The starting design is an antibody Fv modelled against gas vesicle protein F (gvpF) from Haloferax mediterranei. Its heavy chain gathers around one target loop and reaches onto the neighbouring strands, while its light chain spreads across an adjoining surface.

Target sequence: MSDNLYTYGVIEQEDIELEIDGVAGAERVYTVDYRTLSAVVSDIDTTDPERTDEDVQVHNTVLQHVLEYDGGRTVVPMSFGMAFKNGRTLKGVMRGARRALRSALNDIEGTVELGVKIITSSEGGVSHDAIRADIGDRLSELSINETENDLFSDRLVVNKSYLVARDRRDDFDAAIDTIEEEYGDELTVQYTGPWAPYNFVDIHIGADQQRGR

Starting design: VH: EVQLVESGGGLVKPGGSLRLSCAASGFTFSNYAMHWVRQTPEKRLEWVATIDSGGSYTYFPDSVKGRFTISRDNAKNSLYLQMNSLRAEDTAVYYCARNTYEDFWKEHRAFDVWGQGTTVTVSS VL: DIVMTQTPLSLSVTPGQPASISCKSSQHLIHSWNEDYLNWYLQKPGQSPQLLIYYWSKRASGVPDRFSGSGSGTDFTLKISRVEAEDVGVYYCMQATHRPYTFGGGTKVEIK

A model of the two together, with the target as the first chain:
């Protein structure tokens, strides 16, 4: 019987308890408070959890559920593998990272991350730059920020993550729908999310404090 | 048989230029992003350039950006590296390398086929 | 630039015994929550490098299952469960999460 806690992310102080699948076979996800903050956690039998594809997916699914649960909230996601010996140790880490956690919550307040990848039905062509510019302008106007990933094929014309305010999400969804209608079979869109804003916040907040435990 | 063969290496004075070529065979060249990687005399490996499968997007480290240009001719199954303003620290064996390919939705960042290399020596 | 530090610099192994090589990065290599772009290459004597492991743990085509990769974030390990004579050479890790892509300094594996 251990008191170890696996950490998924940090939210504004709120009591949450969910009976959902967690990392390492956990069946309950809940919150541990530190002043105005709450850590989203589950019980775990080690402070060095094994990284597997399955548990990485579970970690991300828990974060997505908390992001949208009961009207949604702002979630600062943590990287996989942040586990602490007990609640006291976790609260000590939150104390040490308090300013960074508060700053991160403020920076992403009321937002979600949306992923967009777009491929063309053919290689190359005069319209690829025009397609990128048109789509980029339309989606950038609906977002707060964006990041671009590398392009390894000229058929992959968009590979971006967008930071989008929750109250602009319906507009963003509609823009994606309109793009799909306008381009028809010329494009295939992969539209993902909502995610906790992984690409717009330091997901390693508290990692150095964990090493000092 | 999947094969990459580099050519064009040689001895050049500092400030000079060389153009390296890489001939590809045994696979559909136009489906793959391609890279140049060099190995110094000290056996350190250094990434030098990347070009996407269609040739529209190129990437370089700061150490060669502005001096090196990467290009491809998909009709000839050929990859090129134009090296200008060469310096002594550019002395290395230059490999062309093929990027992995699984599908359009996954990012591919591993070099699954390498050529035999061509030697560039930059010396007074 | 991300510095990749390999240990040990060299390793002398009795045939049939295990070997383990460490690769540490100066920054976290997380690219999306599912995968780190950490690769392992082997350069046999007189040959060009060949891919062994990509996405930190996935074996390249034709690579025997005695090779395995593990780790996350900044700490990665290549293990050879039973070293064979054909496994001699220099092993390099490479990160491709952040440009510029960078290699470790290499670990030479020899047979005793």
């Amino acid at each position: 019987m251990s008191d170890n806690l696996y950490t998924y992310g940090v939210i504004e102080q709120e009591d949450i308890e969910l009976e959902i699948d967690g990392v390492a076979g956990a069946e309950r996800v809940y919150t541990v408070d530190y002043r105005t903050l709450s850590a989203v956690v589950s019980d775990i039998d080690t402070t060095d959890p094994e990284r597997t594809d399955e548990d990485v997916q579970v970690h991300n699914t828990v974060l997505q559920h908390v992001l949208e649960y009961d009207g949604g909230r702002t979630v600062v996601p943590m990287s996989f593998g942040m586990a602490f010996k007990n609640g006291r140790t976790l609260k000590g880490v939150m104390r040490g990272a308090r300013r960074a956690l508060r700053s991160a919550l403020n920076d992403i307040e009321g937002t979600v991350e949306l992923g967009v990848k777009i491929i063309t039905s053919s290689e190359g062509g005069v319209s690829h730059d025009a397609i990128r510019a048109d789509i980029g302008d339309r989606l950038s106007e609906l977002s707060i920020n964006e990041t671009e990933n590398d392009l390894f094929s000229d058929r992959l014309v968009v590979n971006k993550s967008y930071l989008v305010a929750r109250d602009r999400r319906d507009d963003f969804d509609a823009a994606i729908d309109t793009i799909e209608e306008e381009y028809g079979d010329e494009l295939t869109v992969q539209y993902t999310g909502p995610w906790a804003p992984y690409n717009f916040v330091d997901i390693h907040i508290g990692a150095d404090q964990q090493r000092g435990r | 048989e999947v094969q990459l063969v580099e050519s064009g290496g040689g001895l050049v004075k500092p400030g000079g230029s060389l153009r390296l070529s890489c001939a590809a065979s045994g696979f559909t060249f136009s489906n793959y992003a391609m890279h140049w990687v060099r190995q110094t005399p000290e056996k350190r490996l250094e990434w030098v350039a990347t070009i996407d499968s269609g040739g529209s997007y190129t990437y370089f480290p700061d150490s060669v950006k502005g001096r090196f240009t990467i290009s491809r001719d998909n009709a000839k199954n050929s990859l090129y590296l134009q090296m200008n303003s060469l310096r002594a620290e550019d002395t290395a064996v230059y490999y062309c390398a093929r990027n992995t390919y699984e599908d359009f939705w996954k990012e591919h960042r591993a070099f699954d086929v390498w050529g035999q290399g061509t030697t560039v020596t930059v010396s007074s | 630039d991300i510095v990749m530090t390999q240990t040990p610099l060299s390793l002398s192994v009795t045939p049939g015994q295990p070997a383990s090589i460490s690769c540490k990065s100066s920054q976290h290599l997380i690219h999306s929550w599912n995968e780190d772009y950490l690769n392992w290459y082997l350069q046999k004597p007189g040959q060009s490098p060949q891919l062994l492991i990509y996405y930190w743990s996935k074996r390249a085509s034709g690579v025997p299952d005695r090779f395995s990769g593990s780790g996350s974030g900044t700490d990665f390990t290549l293990k050879i469960s039973r070293v064979e004579a054909e496994d001699v050479g220099v092993y390099y890790c490479m990160q491709a999460t952040h440009r510029p892509y960078t290699f470790g300094g290499g670990t030479k594996v020899e047979i005793k």

Residues are numbered sequentially along each chain, without an antibody numbering scheme. Heavy CDR-H2 and CDR-H3 meet the target loop from D150 to R155, with heavy A33, T50, D52 and R109 surrounding target F152. Light CDR-L1 lies against target S79, Y198 and H204, and light D36 and R99 form salt bridges with target R51 and D150, respectively.

All structures and binding effects described here are computed, not measured. Each candidate is made from the incumbent, the best design so far, and compared with it.

## Heavy 105 and 107

What happens when CDR-H3 takes heavy W105H and E107Q? The candidate is expected to be a far weaker binder, so the starting design stays.

Heavy W105 rests on target K117, I119, T188 and Q190, and heavy E107 hydrogen-bonds to target N159. Histidine offers less packing surface and glutamine removes a charge. Either might matter, but the candidate cannot be placed reliably on the target, so its contacts are unknown.

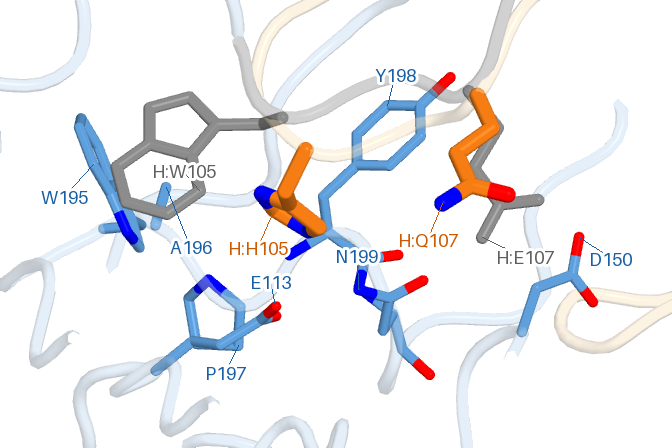
Heavy W105H and E107Q near target E113, D150 and W195, with the old binder laid onto the new pose, old side chains gray, new ones orange and target residues blue. Only one of the repeated predictions is pictured each time, with dashes for its possible hydrogen bonds; a bond that most other predictions lack is treated as absent in the text.

## Heavy 54 and light 28

How does heavy G54Q fare alongside light H28T? A far weaker binder is expected, and neither mutation is kept.

In the incumbent, heavy G54 in CDR-H2 grazes target D154, while light H28 in CDR-L1 leans on target H204. Glutamine may crowd a loop suited to glycine, and threonine lacks histidine's reach. Without a trustworthy pose, both explanations remain guesses.

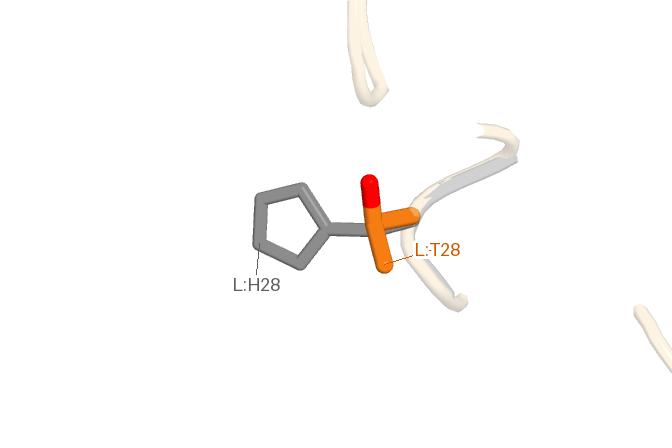
Light H28T, with the old binder laid onto the new pose and no target residue close enough to draw.

## Heavy 57 and light 28

What about heavy Y57F with light H28K? This pair is also expected to bind far more weakly and is dropped.

Heavy Y57 in CDR-H2 sits against target L151, and phenylalanine keeps its ring while removing the hydroxyl. Lysine replaces the light-chain ring beside target H204 with a flexible, charged chain. The resulting pose is too uncertain to implicate either change.

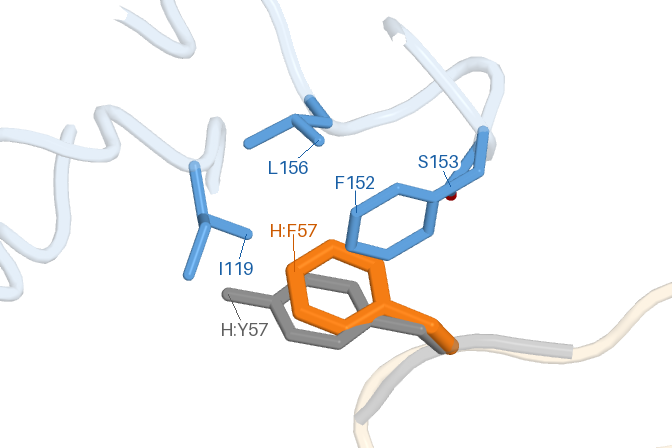
Heavy Y57F near target I119, F152, S153 and L156, with the old binder laid onto the new pose.

## Light 28 and 30

What do light H28R and I30Y do together in CDR-L1? The candidate is expected to be a stronger binder and becomes the incumbent.

Light 28 trades packing against target H204 for a hydrogen bond to target S79. Light 30 moves from target S79 and I203 to target Y198. Arginine's long polar reach and a contact between aromatic rings plausibly suit this patch, though their contributions cannot be separated.

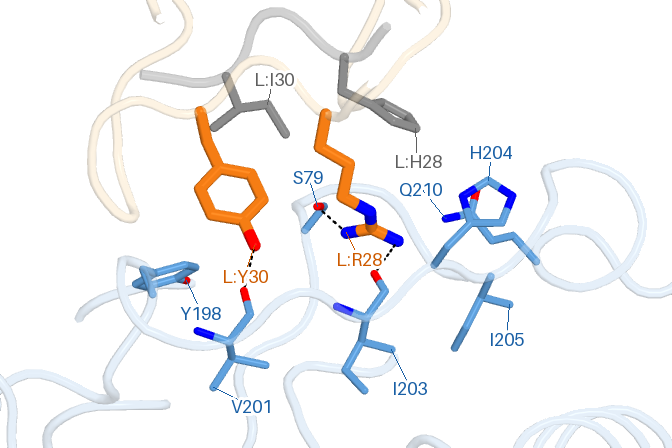
Light H28R and I30Y beside target S79, Y198, I203 and H204.

## Heavy 31 and 99

Where do heavy N31K and N99H lead? They give what is expected to be a stronger binder, and both carry forward.

Heavy 31 in CDR-H1 has no consistent target contact before or after. In CDR-H3, heavy N99 only brushes target F152, whereas histidine packs against it, perhaps filling out the pocket around that ring. Heavy R109 also gains a salt bridge to target D150. Histidine offers the more visible explanation, but neither mutation is tested alone.

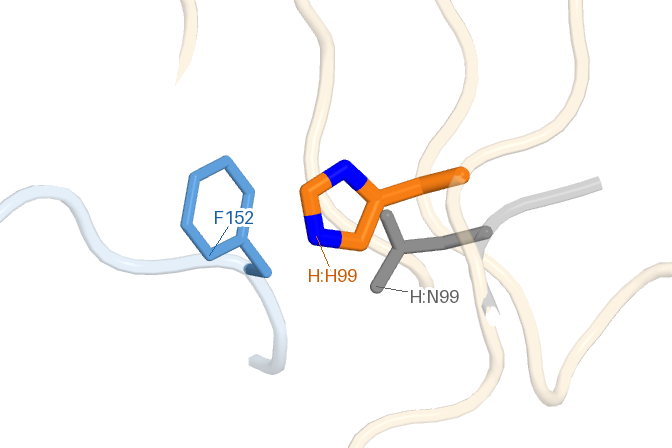
Heavy N99H next to target F152.

## Light 33

Does light W33Y change anything? Binding is expected to be about the same, so the incumbent stays.

In the incumbent, this CDR-L1 tryptophan touches target G115 and W195, and its backbone bonds to target N60. Tyrosine packs against target N60, W195 and Y198 and bonds to the backbone of target A196. Nearby, light Y30 leaves target Y198 for F80, and light N34 loses a bond to target N60. The gains and losses appear to cancel.

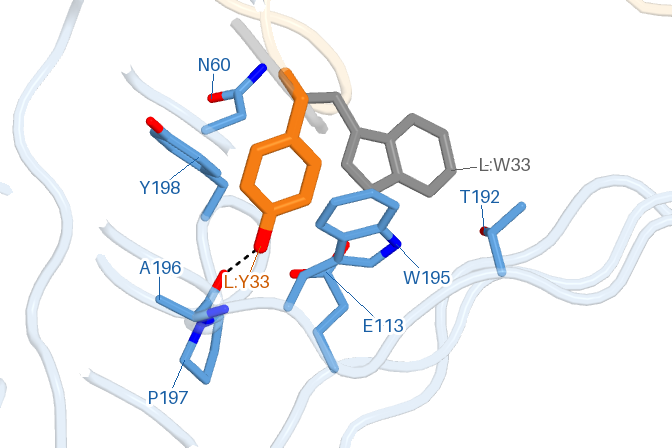
Light W33Y among target N60, W195, A196 and Y198.

## Heavy 57 and 104

How does the design respond to heavy Y57W and F104D? It is expected to be a far weaker binder, and both mutations are discarded.

Tryptophan still touches target R132 and L151 but lacks tyrosine's hydrogen bonds to R132 and the L156 backbone. In CDR-H3, aspartate gains a salt bridge to target R155 while giving up phenylalanine's packing against target I119, S153 and R155. An ion pair may be poor compensation for that aromatic surface, although either mutation could be responsible.

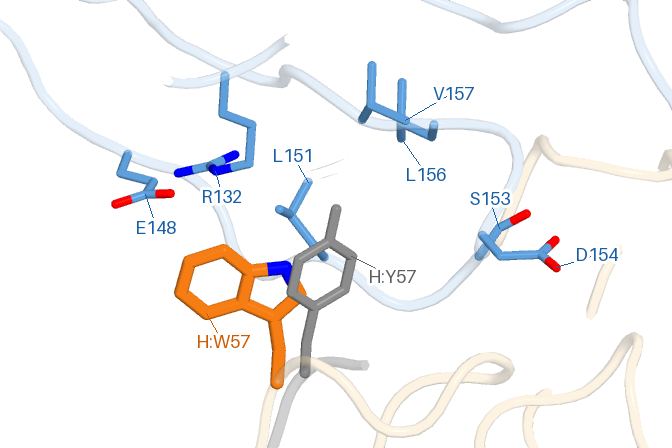
Heavy Y57W near target R132, L151, D154 and L156.

## Light 28

What does light R28V do by itself? The candidate is expected to be a comparable binder, and arginine remains.

In the incumbent, light R28 bonds to the backbone of target Y198 and V201. Valine's side chain cannot hydrogen-bond and only skims target I203 and H204. Those bonds seem dispensable, or are offset by new packing elsewhere, such as light N34 against target V56.

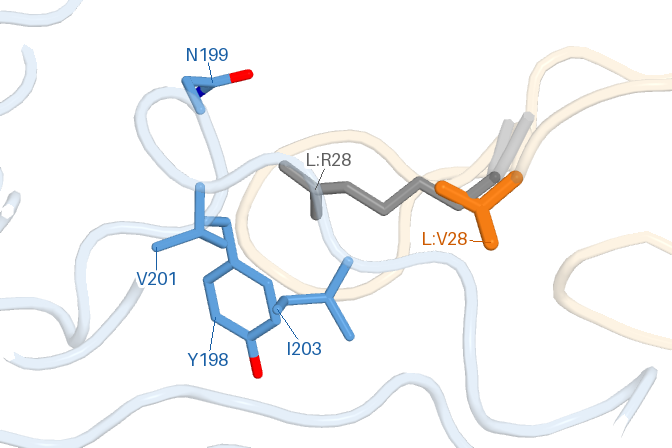
Light R28V beside target Y198, V201 and I203.

## Heavy 52 and light 33

What if light W33Y is paired with heavy D52S? A stronger binder is expected, and this candidate takes over as incumbent.

Heavy D52 holds a negative charge close to target D154. Serine removes that repulsion, keeps the packing against target F152 and S153, and hydrogen-bonds to D154. The backbone of heavy S53, G54 and G55 now bonds to that same aspartate. Light Y33 bonds to target W195 and rests against W195 and Y198.

Because light W33Y alone makes little difference on the same background, heavy D52S probably drives the gain, though the two may cooperate.

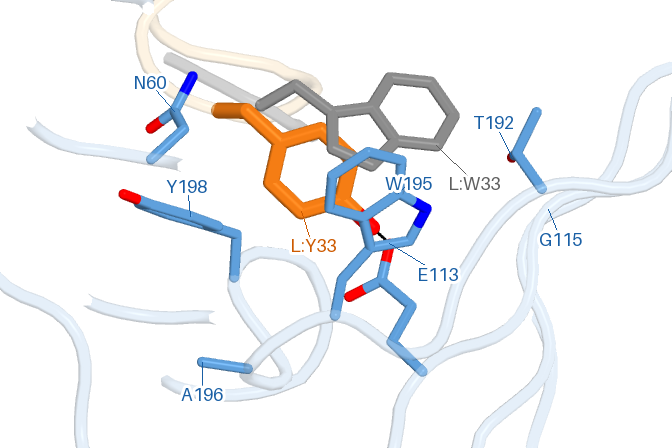
Light W33Y with target N60, E113, W195 and Y198.

## Histidine at heavy 102

What comes of heavy E102H in CDR-H3? Expected binding is essentially unchanged, so the mutation is set aside.

Glutamate has no lasting target contact here, while histidine reaches target S153. Meanwhile, heavy W105 shifts from target K117, I119 and T188 toward T192. This looks like a rearrangement of contacts with no net benefit.

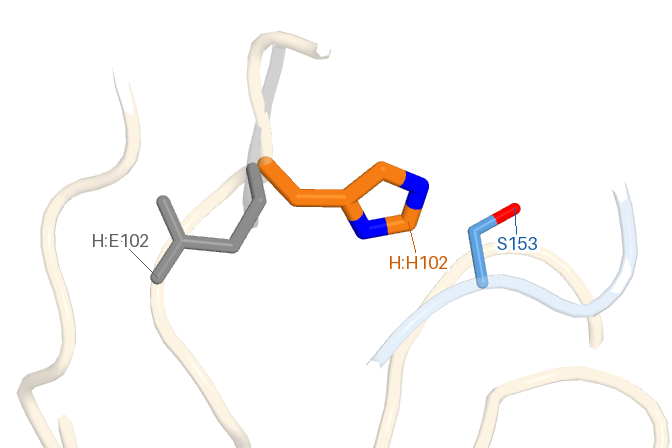
Heavy E102H beside target S153.

## Tryptophan at heavy 102

How does a larger ring, heavy E102W, compare? It is expected to be neither a stronger nor a weaker binder, leaving the incumbent in place.

Tryptophan covers target S153 and L156, which glutamate does not hold, but heavy W105 again loses its packing against target K117 and I119. The extra surface may simply offset that loss.

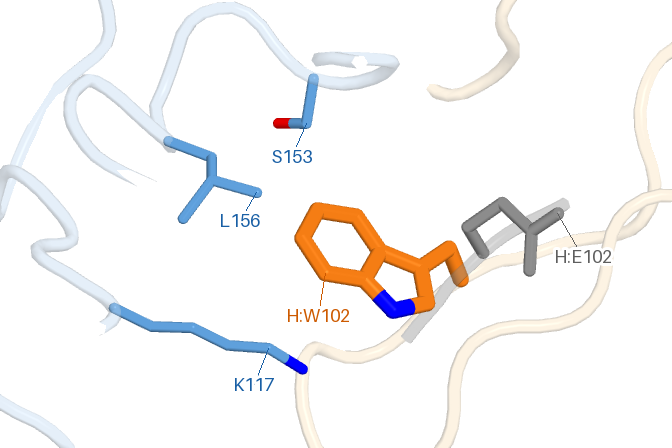
Heavy E102W near target K117, S153 and L156.

## Tyrosine at heavy 102

And heavy E102Y? This candidate is expected to be a slightly stronger binder and becomes the incumbent.

Unlike glutamate, tyrosine nestles against target F152 and L156 and hydrogen-bonds to target K117. Heavy W105 still loses packing, and heavy E107 loses its bond to target N159. Histidine and tryptophan also remove the charge and add a ring, so the small advantage may come from tyrosine's particular fit and its bond to the lysine.

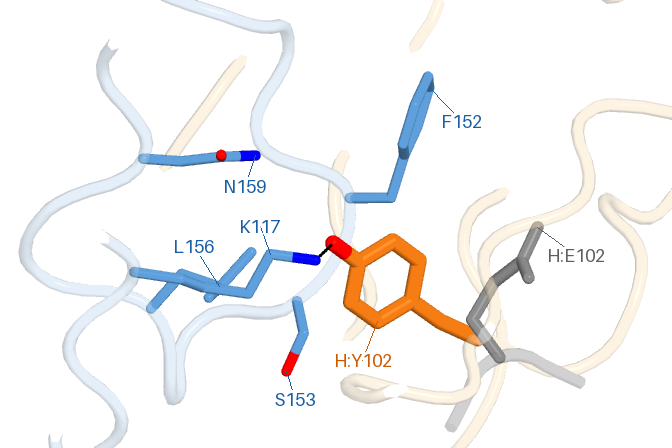
Heavy E102Y among target K117, F152, L156 and N159.

## Heavy 57 and light 99

What follows from heavy Y57E with light R99P? The result is expected to be a weaker binder and is not kept.

Glutamate forms a salt bridge with target R132 and still touches L151, but loses tyrosine's contact with target D154 and its bond to the L156 backbone. Proline in CDR-L3 removes the light-chain salt bridge to target D150, and heavy R109 loses its bridge there too. Leaving that aspartate without these partners is a plausible cost, though the mutations are not separated.

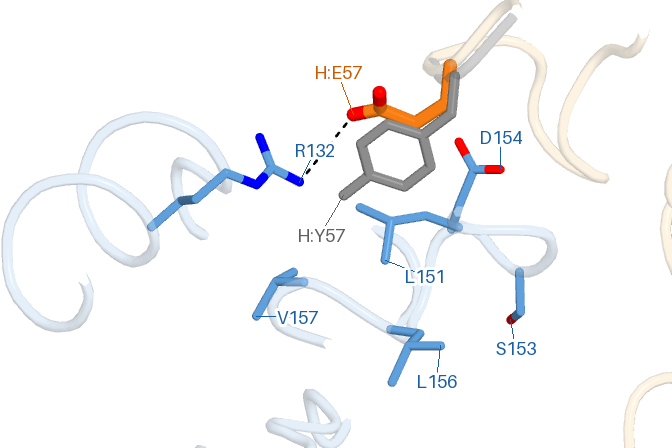
Heavy Y57E near target R132, L151, D154 and L156.

## Light 31 and 36

Do light H31Y and D36Q shift the balance? The candidate is expected to bind about as well as the incumbent, which stays.

Tyrosine reproduces histidine's packing and hydrogen bond with target N149. Glutamine replaces the salt bridge to target R51 with a hydrogen bond and packing. Both CDR-L1 positions keep their partners, which may explain the tolerance.

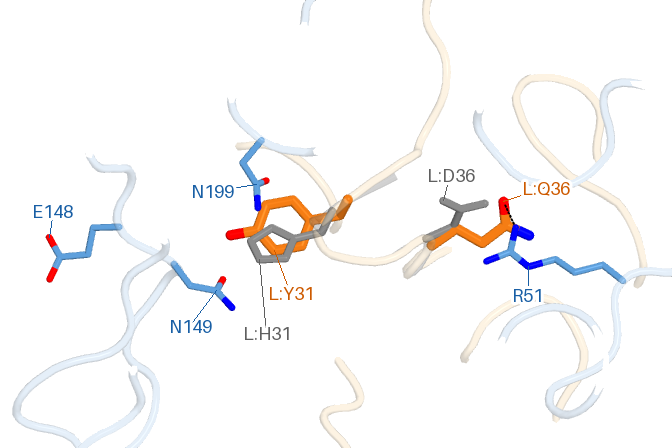
Light H31Y and D36Q with target R51 and N149.

## The resulting design

The best design overall carries heavy N31K, D52S, N99H and E102Y with light H28R, I30Y and W33Y. It is expected to be a far stronger binder than the start.

Final sequence: VH: EVQLVESGGGLVKPGGSLRLSCAASGFTFSKYAMHWVRQTPEKRLEWVATISSGGSYTYFPDSVKGRFTISRDNAKNSLYLQMNSLRAEDTAVYYCARHTYYDFWKEHRAFDVWGQGTTVTVSS VL: DIVMTQTPLSLSVTPGQPASISCKSSQRLYHSYNEDYLNWYLQKPGQSPQLLIYYWSKRASGVPDRFSGSGSGTDFTLKISRVEAEDVGVYYCMQATHRPYTFGGGTKVEIK

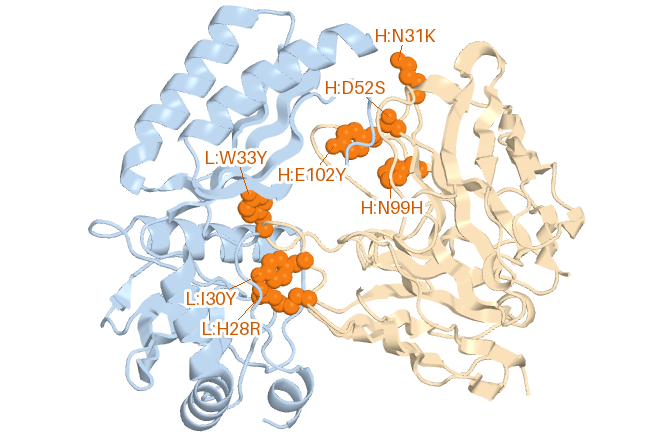
The whole final complex, with the target pale blue, the binder pale orange and side chains that differ from the start shown as orange spheres.

## What gvpF asks of a binder

The predictions favor a close fit around the target loop from D150 to L156. Target F152 is enclosed by small heavy A33 and T50, the rings of heavy H99 and Y102, and heavy R109. Target D154 suits a small, neutral hydrogen-bond donor at heavy 52, supported by the CDR-H2 backbone. Target D150 pairs with positive side chains at heavy 109 and light 99.

Around that centre, the favored designs keep aromatics at heavy 57, 104 and 105, and place tyrosines at light 30 and 33 against target Y198. There is more freedom at light 28, which accepts valine in place of arginine, and at light 31 and 36, where replacements that preserve the contacts are tolerated.

The predictions argue against an acid at heavy 52, beside target D154. With less certainty, since these mutations come in pairs, they also discourage enlarging heavy G54, replacing heavy Y57, shrinking the CDR-H3 aromatics or removing the positive charges around target D150.